# Reading a minibinder interface on a Lactobacillus DUF2785 protein

A tryptophan stands out on one helix of the target, a DUF2785 domain-containing protein from Lactobacillus, offering its broad ring to the third helix of a 92-residue minibinder. All structures and binding effects described here are computed predictions, not experimental observations.

Target sequence: MFLRTFCALLASLILDNDQKQPFLNMTNRKTIFNWGIAYLKKEKDFRGFVSQKAWAHSIAHGSDLLGSVLSHPFFEVDNIANIFAIIPLVFQNMQKPFVDDEEQRLAFAFFQGVYFGKISAGDFNSLVNCFNKQIYDQLAQNNRISWYRLSSWFKLLQNWYFYFSGNKPIQDKLLEKIVDYNKYMGFSI

Starting binder: DEDAFKEILKEILKRLSKHIGEYDDHYVEAVMEFFQFFGEIFKKRDGRRGKKDENEELQEFVEFVIEVMEIAFEGDDDWDFEEAIREVEKRR

Co-folded model of the target and the binder:
Amino acid sequence: MFLRTFCALLASLILDNDQKQPFLNMTNRKTIFNWGIAYLKKEKDFRGFVSQKAWAHSIAHGSDLLGSVLSHPFFEVDNIANIFAIIPLVFQNMQKPFVDDEEQRLAFAFFQGVYFGKISAGDFNSLVNCFNKQIYDQLAQNNRISWYRLSSWFKLLQNWYFYFSGNKPIQDKLLEKIVDYNKYMGFSI
Amino acid sequence: DEDAFKEILKEILKRLSKHIGEYDDHYVEAVMEFFQFFGEIFKKRDGRRGKKDENEELQEFVEFVIEVMEIAFEGDDDWDFEEAIREVEKRR
């Protein structure tokens, strides 16, 4: 837990420095890129964390690492499905509400991916459509976790809405889902 | 600027100092322990290498971090810092 989270912090800082002035050889850079895409998916047993802070640190550092990968000029997306799997897996492993800006950090990482041209607007909107459906479908579980996931998804949508102020196709899609949430929850006039 | 490893360490210390109240004492202690163990290992290697350039030194640090990362994800168990570092040394 703490070692893996610390490794994510180190990897993000290594990439941030490599971005400023490239020093990594090609093999090591690719390896760190691969770990940066995989970290949040591979963090097993978030439910076994002893404290909420340990869970929050794992998501925070993992999201920062993902952002460092997606913003790196030498990073190229091989398979968009690997990036798309991140959010569903993080939410699948959630056992408690996020309380340390995890939604904001994860949203910023994906915003960087779009801003730096690694994720197209069409692909991002496909992710939003697909996961929005999954979030409402999983409410059939009718437990506290399923509602925590919906609440956190809404916070992701809100963070993205403000980040994407310069991207009308994305902002329109996000607003659509935000309006649907408000209607579903009874927060509309 | 001549020692990118020191620049990475400075940045880590800045982030830790900015957010010391956000991290519990166990996490901060573990981070300091990692750098203490790494510093010992790095000094032993440095003593045998002669005059390596800064880029070679930095690649060795990155490769060590990658090896620790790979060990940290083996199985479902969480490794302690000393155990993982010693396992890296053992496999080399």
């Amino acid at each position: 837990m703490f070692l893996r989270t610390f490794c994510a912090l180190l990897a993000s800082l290594i990439l941030d420095n490599d971005q400023k002035q490239p020093f990594l050889n090609m093999t090591n850079r690719k390896t760190i890129f691969n770990w940066g895409i995989a970290y949040l998916k591979k963090e097993k047993d978030f439910r076994g964390f002893v404290s909420q802070k340990a869970w929050a640190h794992s998501i925070a550092h993992g999201s920062d690492l993902l952002g460092s990968v997606l913003s790196h000029p030498f990073f190229e997306v091989d398979n968009i499905a690997n990036i798309f799997a991140i959010i569903p897996l993080v939410f699948q492993n959630m056992q408690k509400p996020f309380v340390d800006d995890e939604e904001q950090r994860l949203a910023f990482a994906f915003f960087q991916g779009v801003y730096f041209g690694k994720i197209s607007a069409g692909d991002f909107n496909s992710l939003v459509n697909c996961f929005n459906k999954q979030i409402y479908d999983q409410l059939a579980q009718n437990n506290r976790i399923s509602w925590y996931r919906l609440s956190s998804w809404f916070k992701l949508l809100q963070n993205w809405y403000f980040y994407f102020s310069g991207n009308k196709p994305i902002q329109d899609k996000l607003l659509e889902k935000i309006v649907d949430y408000n209607k579903y929850m009874g927060f509309s006039i | 600027d001549e020692d990118a490893f020191k620049e990475i360490l400075k940045e880590i210390l800045k982030r830790l100092s900015k957010h010391i109240g956000e991290y519990d004492d166990h996490y901060v202690e573990a981070v300091m322990e990692f750098f203490q163990f790494f510093g010992e290992i790095f000094k032993k290697r440095d003593g045998r290498r002669g005059k390596k350039d800064e880029n070679e030194e930095l690649q060795e640090f990155v490769e060590f971090v990658i090896e620790v990362m790979e060990i940290a994800f083996e199985g479902d168990d969480d490794w302690d810092f000393e155990e993982a570092i010693r396992e890296v040394e053992k496999r080399r």

Binder helix 3 runs from target Phe23 and Asn28, past that tryptophan, Trp35, to Arg4. Helix 1 lies along target Leu13, and helix 2 covers target Phe2 and Phe6. Every substitution below is in the binder.

## Helix 3 and its neighbours

E63Y + F73E leaves predicted binding about where it starts. Binder Tyr63 hydrogen-bonds to target Asn25, where Glu63 bonded to Asn28. Binder Glu73 hydrogen-bonds to target Trp35 but gives up the phenyl ring's contacts with Arg4, Tyr39 and Lys42. Gains and losses may cancel, and the starting design stays.

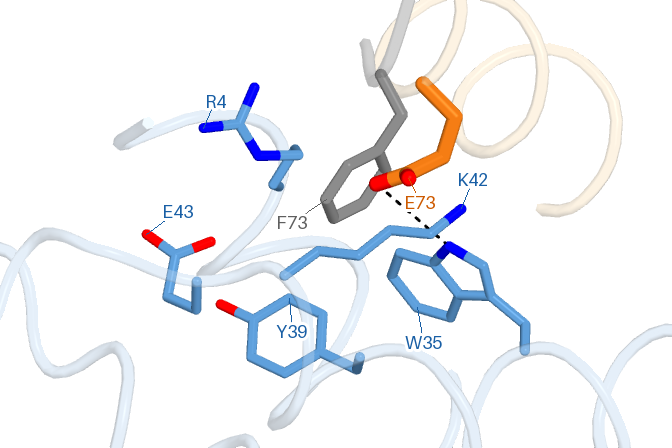
F73E beside target Arg4, Trp35, Tyr39 and Lys42, with the old side chain gray, the new one orange and target residues blue. Here and below, any dashes link polar atoms that lie close in one sampled model; a bond that most other predictions lack is treated as absent in the text.

Y23M + A72G also makes little predicted difference and is set aside. Binder Met23 loses the tyrosine's contacts with target His57 and His61, while Gly72, lacking a methyl group, only grazes target Leu3, Arg4 and Cys7. New packing elsewhere on helix 3 may compensate.

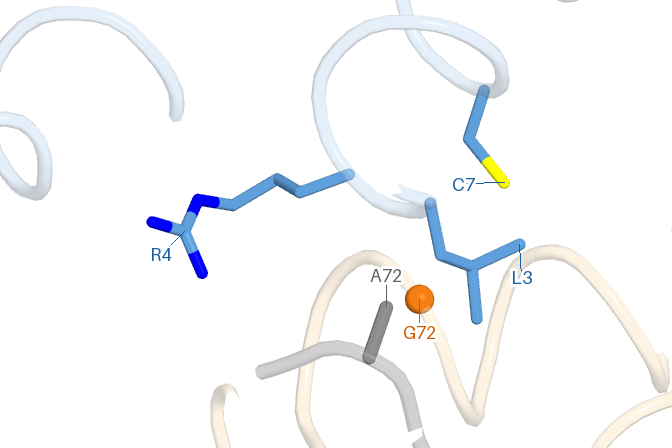
A72G beside target Leu3, Arg4 and Cys7.

With R15Q + F35I, the design is again a comparable predicted binder, and neither substitution is kept. Binder Gln15 stays against target Leu13 without the arginine's salt bridge to Asp16, and Ile35 largely withdraws from target Phe6. Neither lost interaction appears essential here.

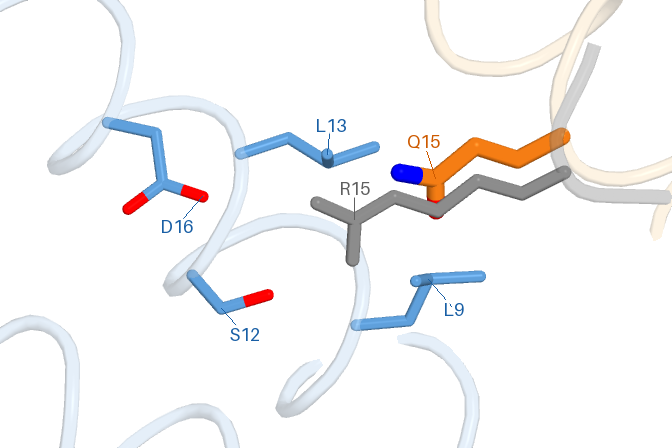
R15Q near target Leu13 and Asp16.

I8V + V65F brings no clear change in predicted binding, so the starting design remains. Binder position 8 moves from target Asn17 to Phe23. The larger Phe65 reaches target Cys7 and Ala11 as well as Leu10 and Ile14, but binder Val62 and Val68 each lose some packing, perhaps offsetting the gain.

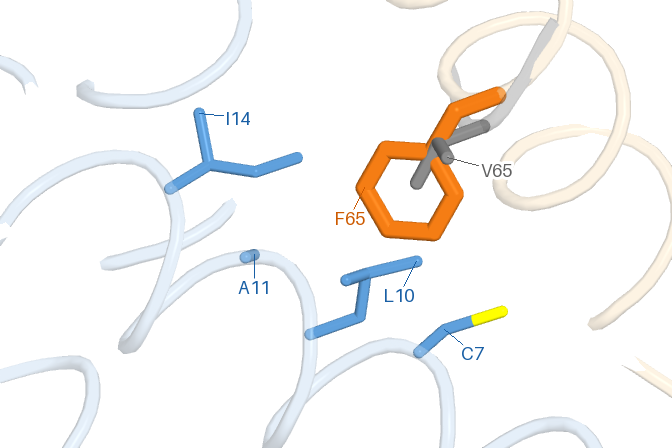
V65F among target Cys7, Leu10, Ala11 and Ile14.

I8K + D76W gives a poorer predicted binder. Binder Trp76 reaches target Arg4, Tyr39, Lys42 and Glu43, where the aspartate had no lasting contact, but Lys8 loses the isoleucine's hold on target Asn17. The whole binder shifts, suggesting that the added aromatic surface comes at a cost to the overall fit.

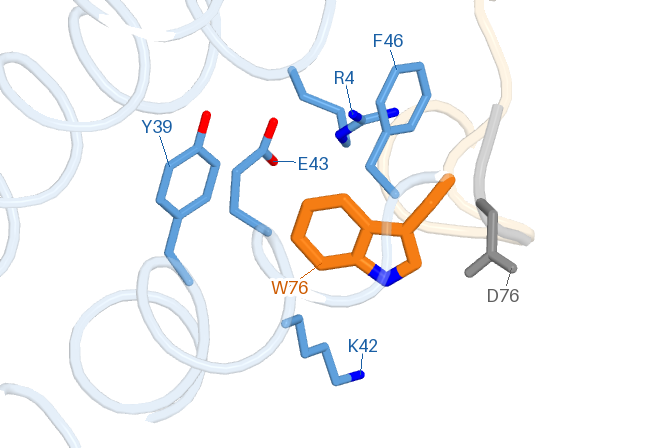
D76W near target Arg4, Tyr39, Lys42 and Glu43, with the old binder laid onto the new pose.

## The asparagine patch and the target's amino terminus

Y27Q + Q59N is a better predicted binder and becomes the best design so far. Binder Asn59, one methylene shorter than glutamine, keeps the hydrogen bonds to the target backbone at Phe23 and Asn25 and adds a backbone hydrogen bond with Asn28. Binder Gln27 still meets target Phe2, now joined there by binder Tyr23 and Val31. Smaller side chains may permit closer seating, though neither substitution can be credited alone.

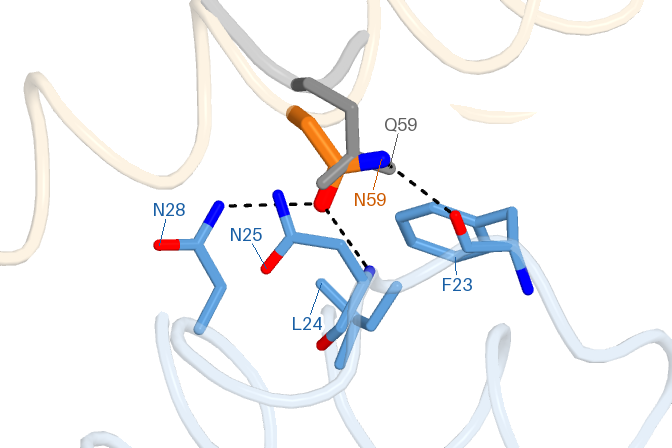
Q59N beside target Phe23, Leu24, Asn25 and Asn28.

Adding I12R + A72T makes a poorer predicted binder. Binder Arg12 forms a salt bridge with target Asp16, but binder Arg15 loses both that bridge and its contact with target Leu13. Thr72 makes a backbone hydrogen bond to target Arg4, and the binder shifts. The arginines may be competing for one partner.

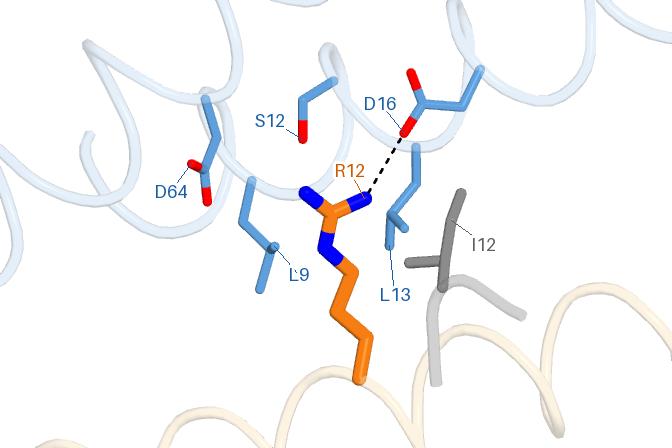
I12R near target Leu13 and Asp16, with the old binder laid onto the new pose.

R15Q + D78E yields a better predicted binder, and both substitutions are carried forward. Binder Gln15 retains target Leu13 but drops the bridge to Asp16. In this structure Glu78 loses the aspartate's bridge to target Arg4 and only brushes Met1, Phe2 and Arg47. These contacts do not explain the improvement.

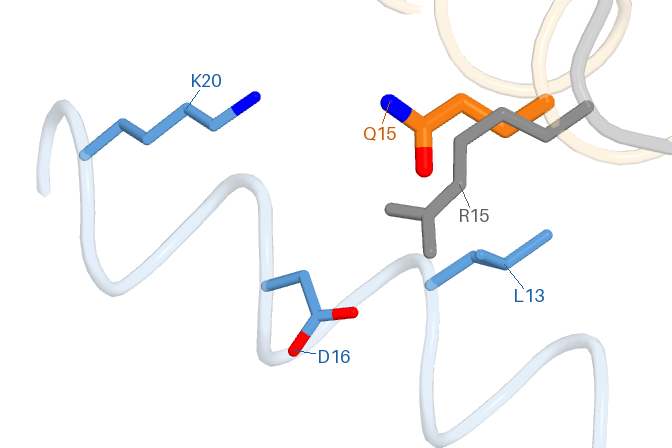
R15Q beside target Leu13, Asp16 and Lys20.

## Along the face from Phe6 to Trp35

F35I + M69R is a poorer predicted binder than the best design so far. Binder Ile35 loses target Phe6. Binder Met69 lay against target Cys7, Ala8, Trp35 and Tyr39; arginine keeps only Cys7 and Trp35 and brings its positive charge near target Lys42. Lost packing and repulsion are both plausible costs.

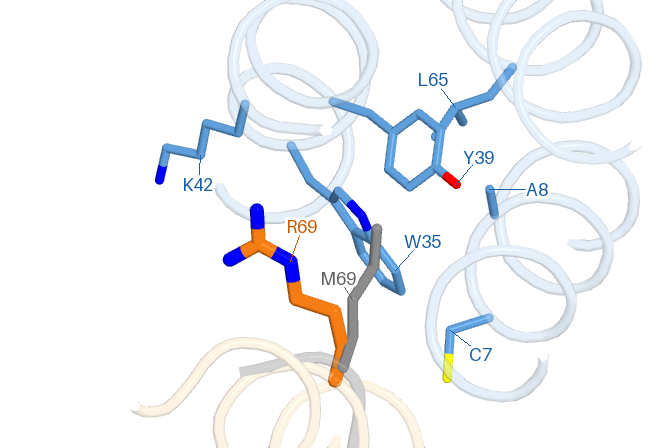
M69R among target Cys7, Ala8, Trp35, Tyr39 and Lys42.

Predicted binding is also poorer with F34H + N59D. Binder His34 keeps target Phe6 but loses Leu10, Asp59 loses the asparagine's hydrogen bonds, and the binder changes position. Aspartate has no side-chain NH to donate to a backbone carbonyl, which could explain the broken network, although His34 may share the blame.

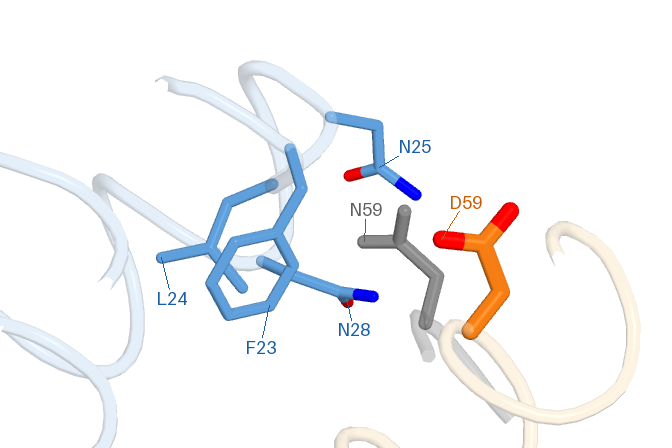
N59D beside target Phe23, Leu24, Asn25 and Asn28.

F73S + W79I produces a similar predicted binder and is not kept. Binder Ser73 abandons the ring's broad contact around target Trp35 and Tyr39, merely skimming Arg4, and Ile79 loses a faint contact with target Leu3. As with F73E, this suggests that Phe73 contributes less than its size implies.

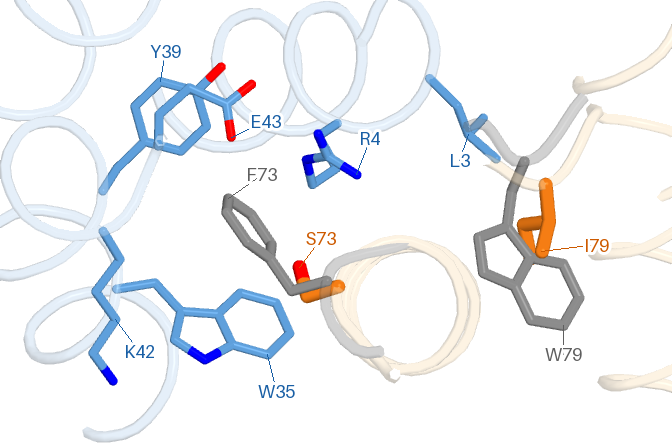
F73S and W79I near target Leu3, Arg4, Trp35 and Tyr39.

L16T + M69R makes a poorer predicted binder. Binder Leu16 spanned target Phe6, Leu9 and Leu13, whereas the shorter, polar threonine scarcely reaches Phe6. Arg69 again sits close to target Lys42. Both substitutions put polarity where nonpolar side chains fitted, and either could be responsible.

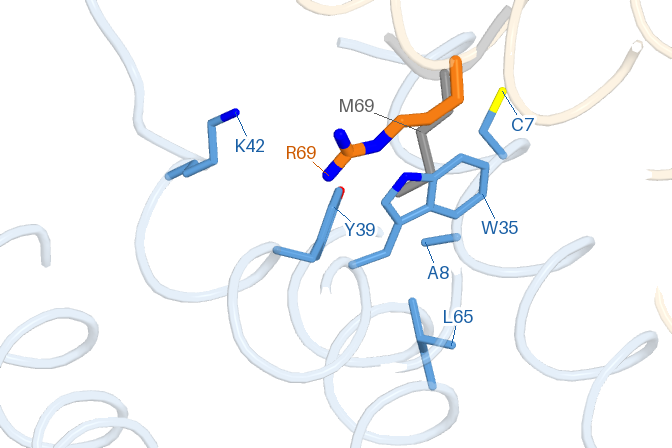
M69R beside target Cys7, Trp35 and Lys42.

## Helices 1 and 2 and the surrounding contacts

H19K + L58I is a better predicted binder and takes over as the best design so far. Binder Lys19 preserves the histidine's contact with target Leu9 and adds a salt bridge to Asp64. Ile58 meets target Phe23 as leucine did, and binder Phe35 gains target Leu10. The bridge is an appealing explanation, but its effect is not isolated.

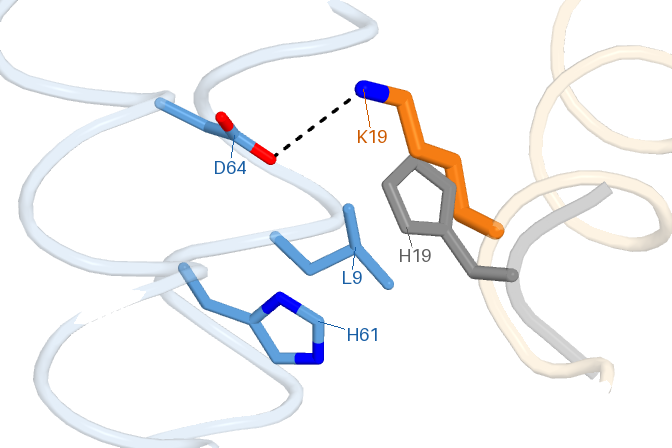
H19K near target Leu9, His61 and Asp64.

K19R + V31S turns that design into a poorer predicted binder. Binder Arg19 retains target Leu9 and the Asp64 bridge but approaches the like charge of target Arg105. Ser31 still touches target Phe6, though a hydroxyl probably suits that ring less well than valine's methyl groups.

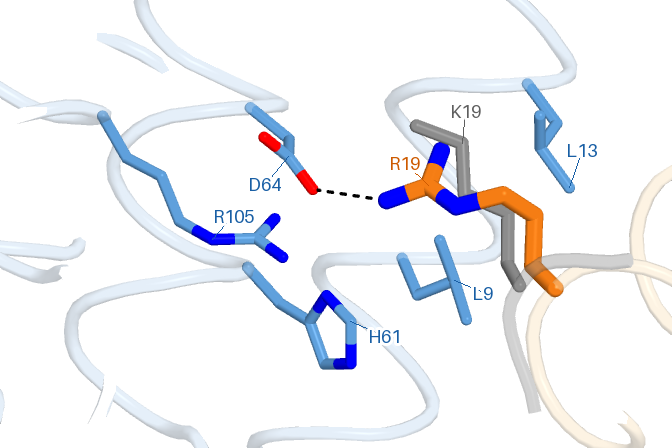
K19R near target Leu9, Asp64 and Arg105.

L16T + M69R, now made in the design carrying Lys19, again gives a poorer predicted binder. Binder Thr16 only skims the nonpolar patch that leucine covered, and Arg69 remains near target Lys42. The same liabilities seem to persist in this background.

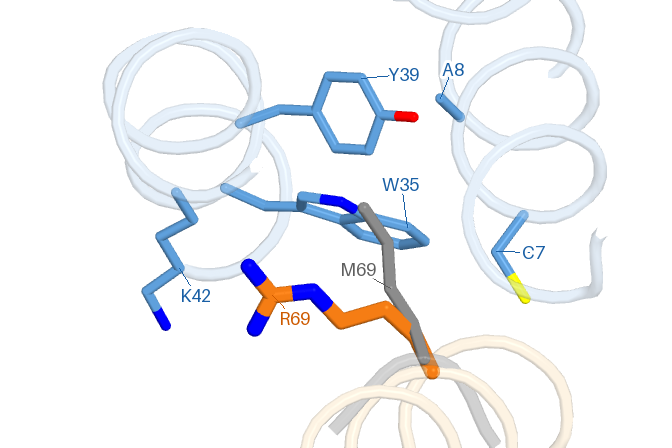
M69R with target Cys7, Trp35, Tyr39 and Lys42.

V31S + G75A is a far poorer predicted binder. Binder Ser31 stays on target Phe6, and Ala75 lightly touches target Arg4, which glycine did not steadily reach. Elsewhere, binder Lys19 loses its bridge to target Asp64, and binder Glu22 its backbone hydrogen bond to target Lys53. The loop may need glycine's flexibility, but the local contacts do not explain so large a drop.

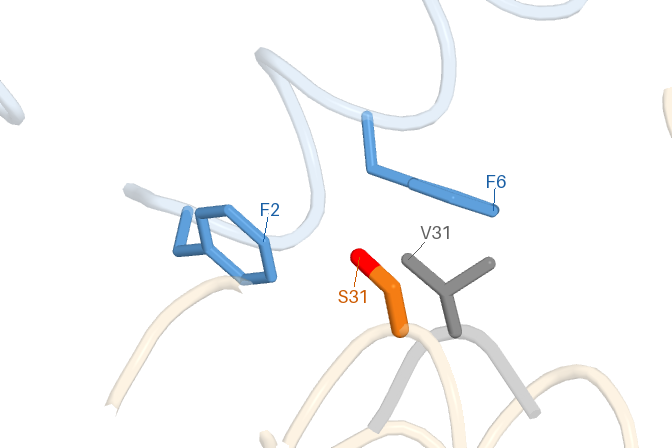
V31S beside target Phe2 and Phe6.

Q15L + I58M also gives a much poorer predicted binder. Binder Leu15 keeps target Leu13 but cannot make the glutamine's hydrogen bond to Asn17, while Met58 still rests on target Phe23. Helix 1 contacts rearrange, with binder Ile8 losing target Phe23 and binder Leu16 losing target Phe6. Gln15 may help position this helix, though Met58 could also contribute.

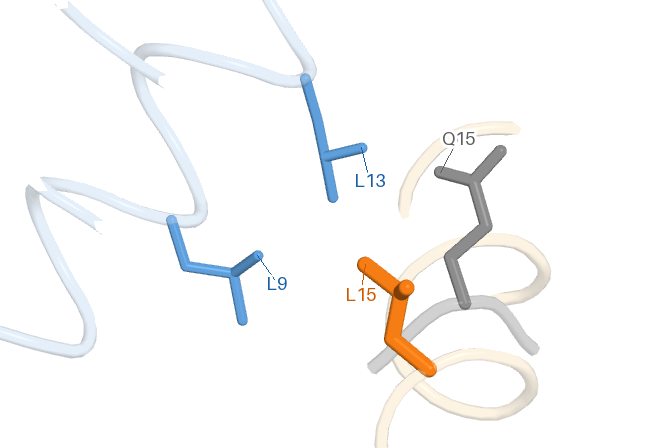
Q15L near target Leu9 and Leu13, with the old binder laid onto the new pose.

## The whole interface

The best design overall carries R15Q + H19K + Y27Q + L58I + Q59N + D78E. It is a far better predicted binder than the start, with a confidently modelled interface. In this structure, binder Glu78 does form a salt bridge with target Arg4 and a hydrogen bond to the Met1 backbone, so its earlier detachment should not be overinterpreted.

Final binder: DEDAFKEILKEILKQLSKKIGEYDDHQVEAVMEFFQFFGEIFKKRDGRRGKKDENEEINEFVEFVIEVMEIAFEGDDEWDFEEAIREVEKRR

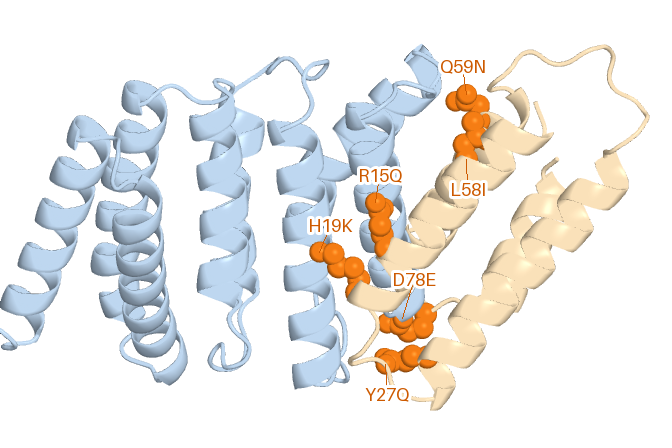
The final complex, with the target pale blue, the binder pale orange and side chains that differ from the start as orange spheres.

The predictions favor a nonpolar centre: binder Leu16, Val31 and Phe34 over the target patch of Phe6, Leu9, Leu10 and Leu13, and binder Met69 against target Cys7 and Trp35. Around it they favor well-placed polar groups: a short amide at binder position 59 for the target's Phe23 to Asn28 stretch, glutamine at 15 for target Asn17, and lysine at 19 for target Asp64. Binder positions 23 and 73 appear more tolerant.

Because substitutions come in pairs, these preferences remain inferences. The predictions argue against small polar residues at binder positions 16 and 31, an acid at 59, and arginine at 69 or 19, where target Lys42 and Arg105 lie close. They also favor keeping binder Gly75, and avoiding new contacts that displace existing ones.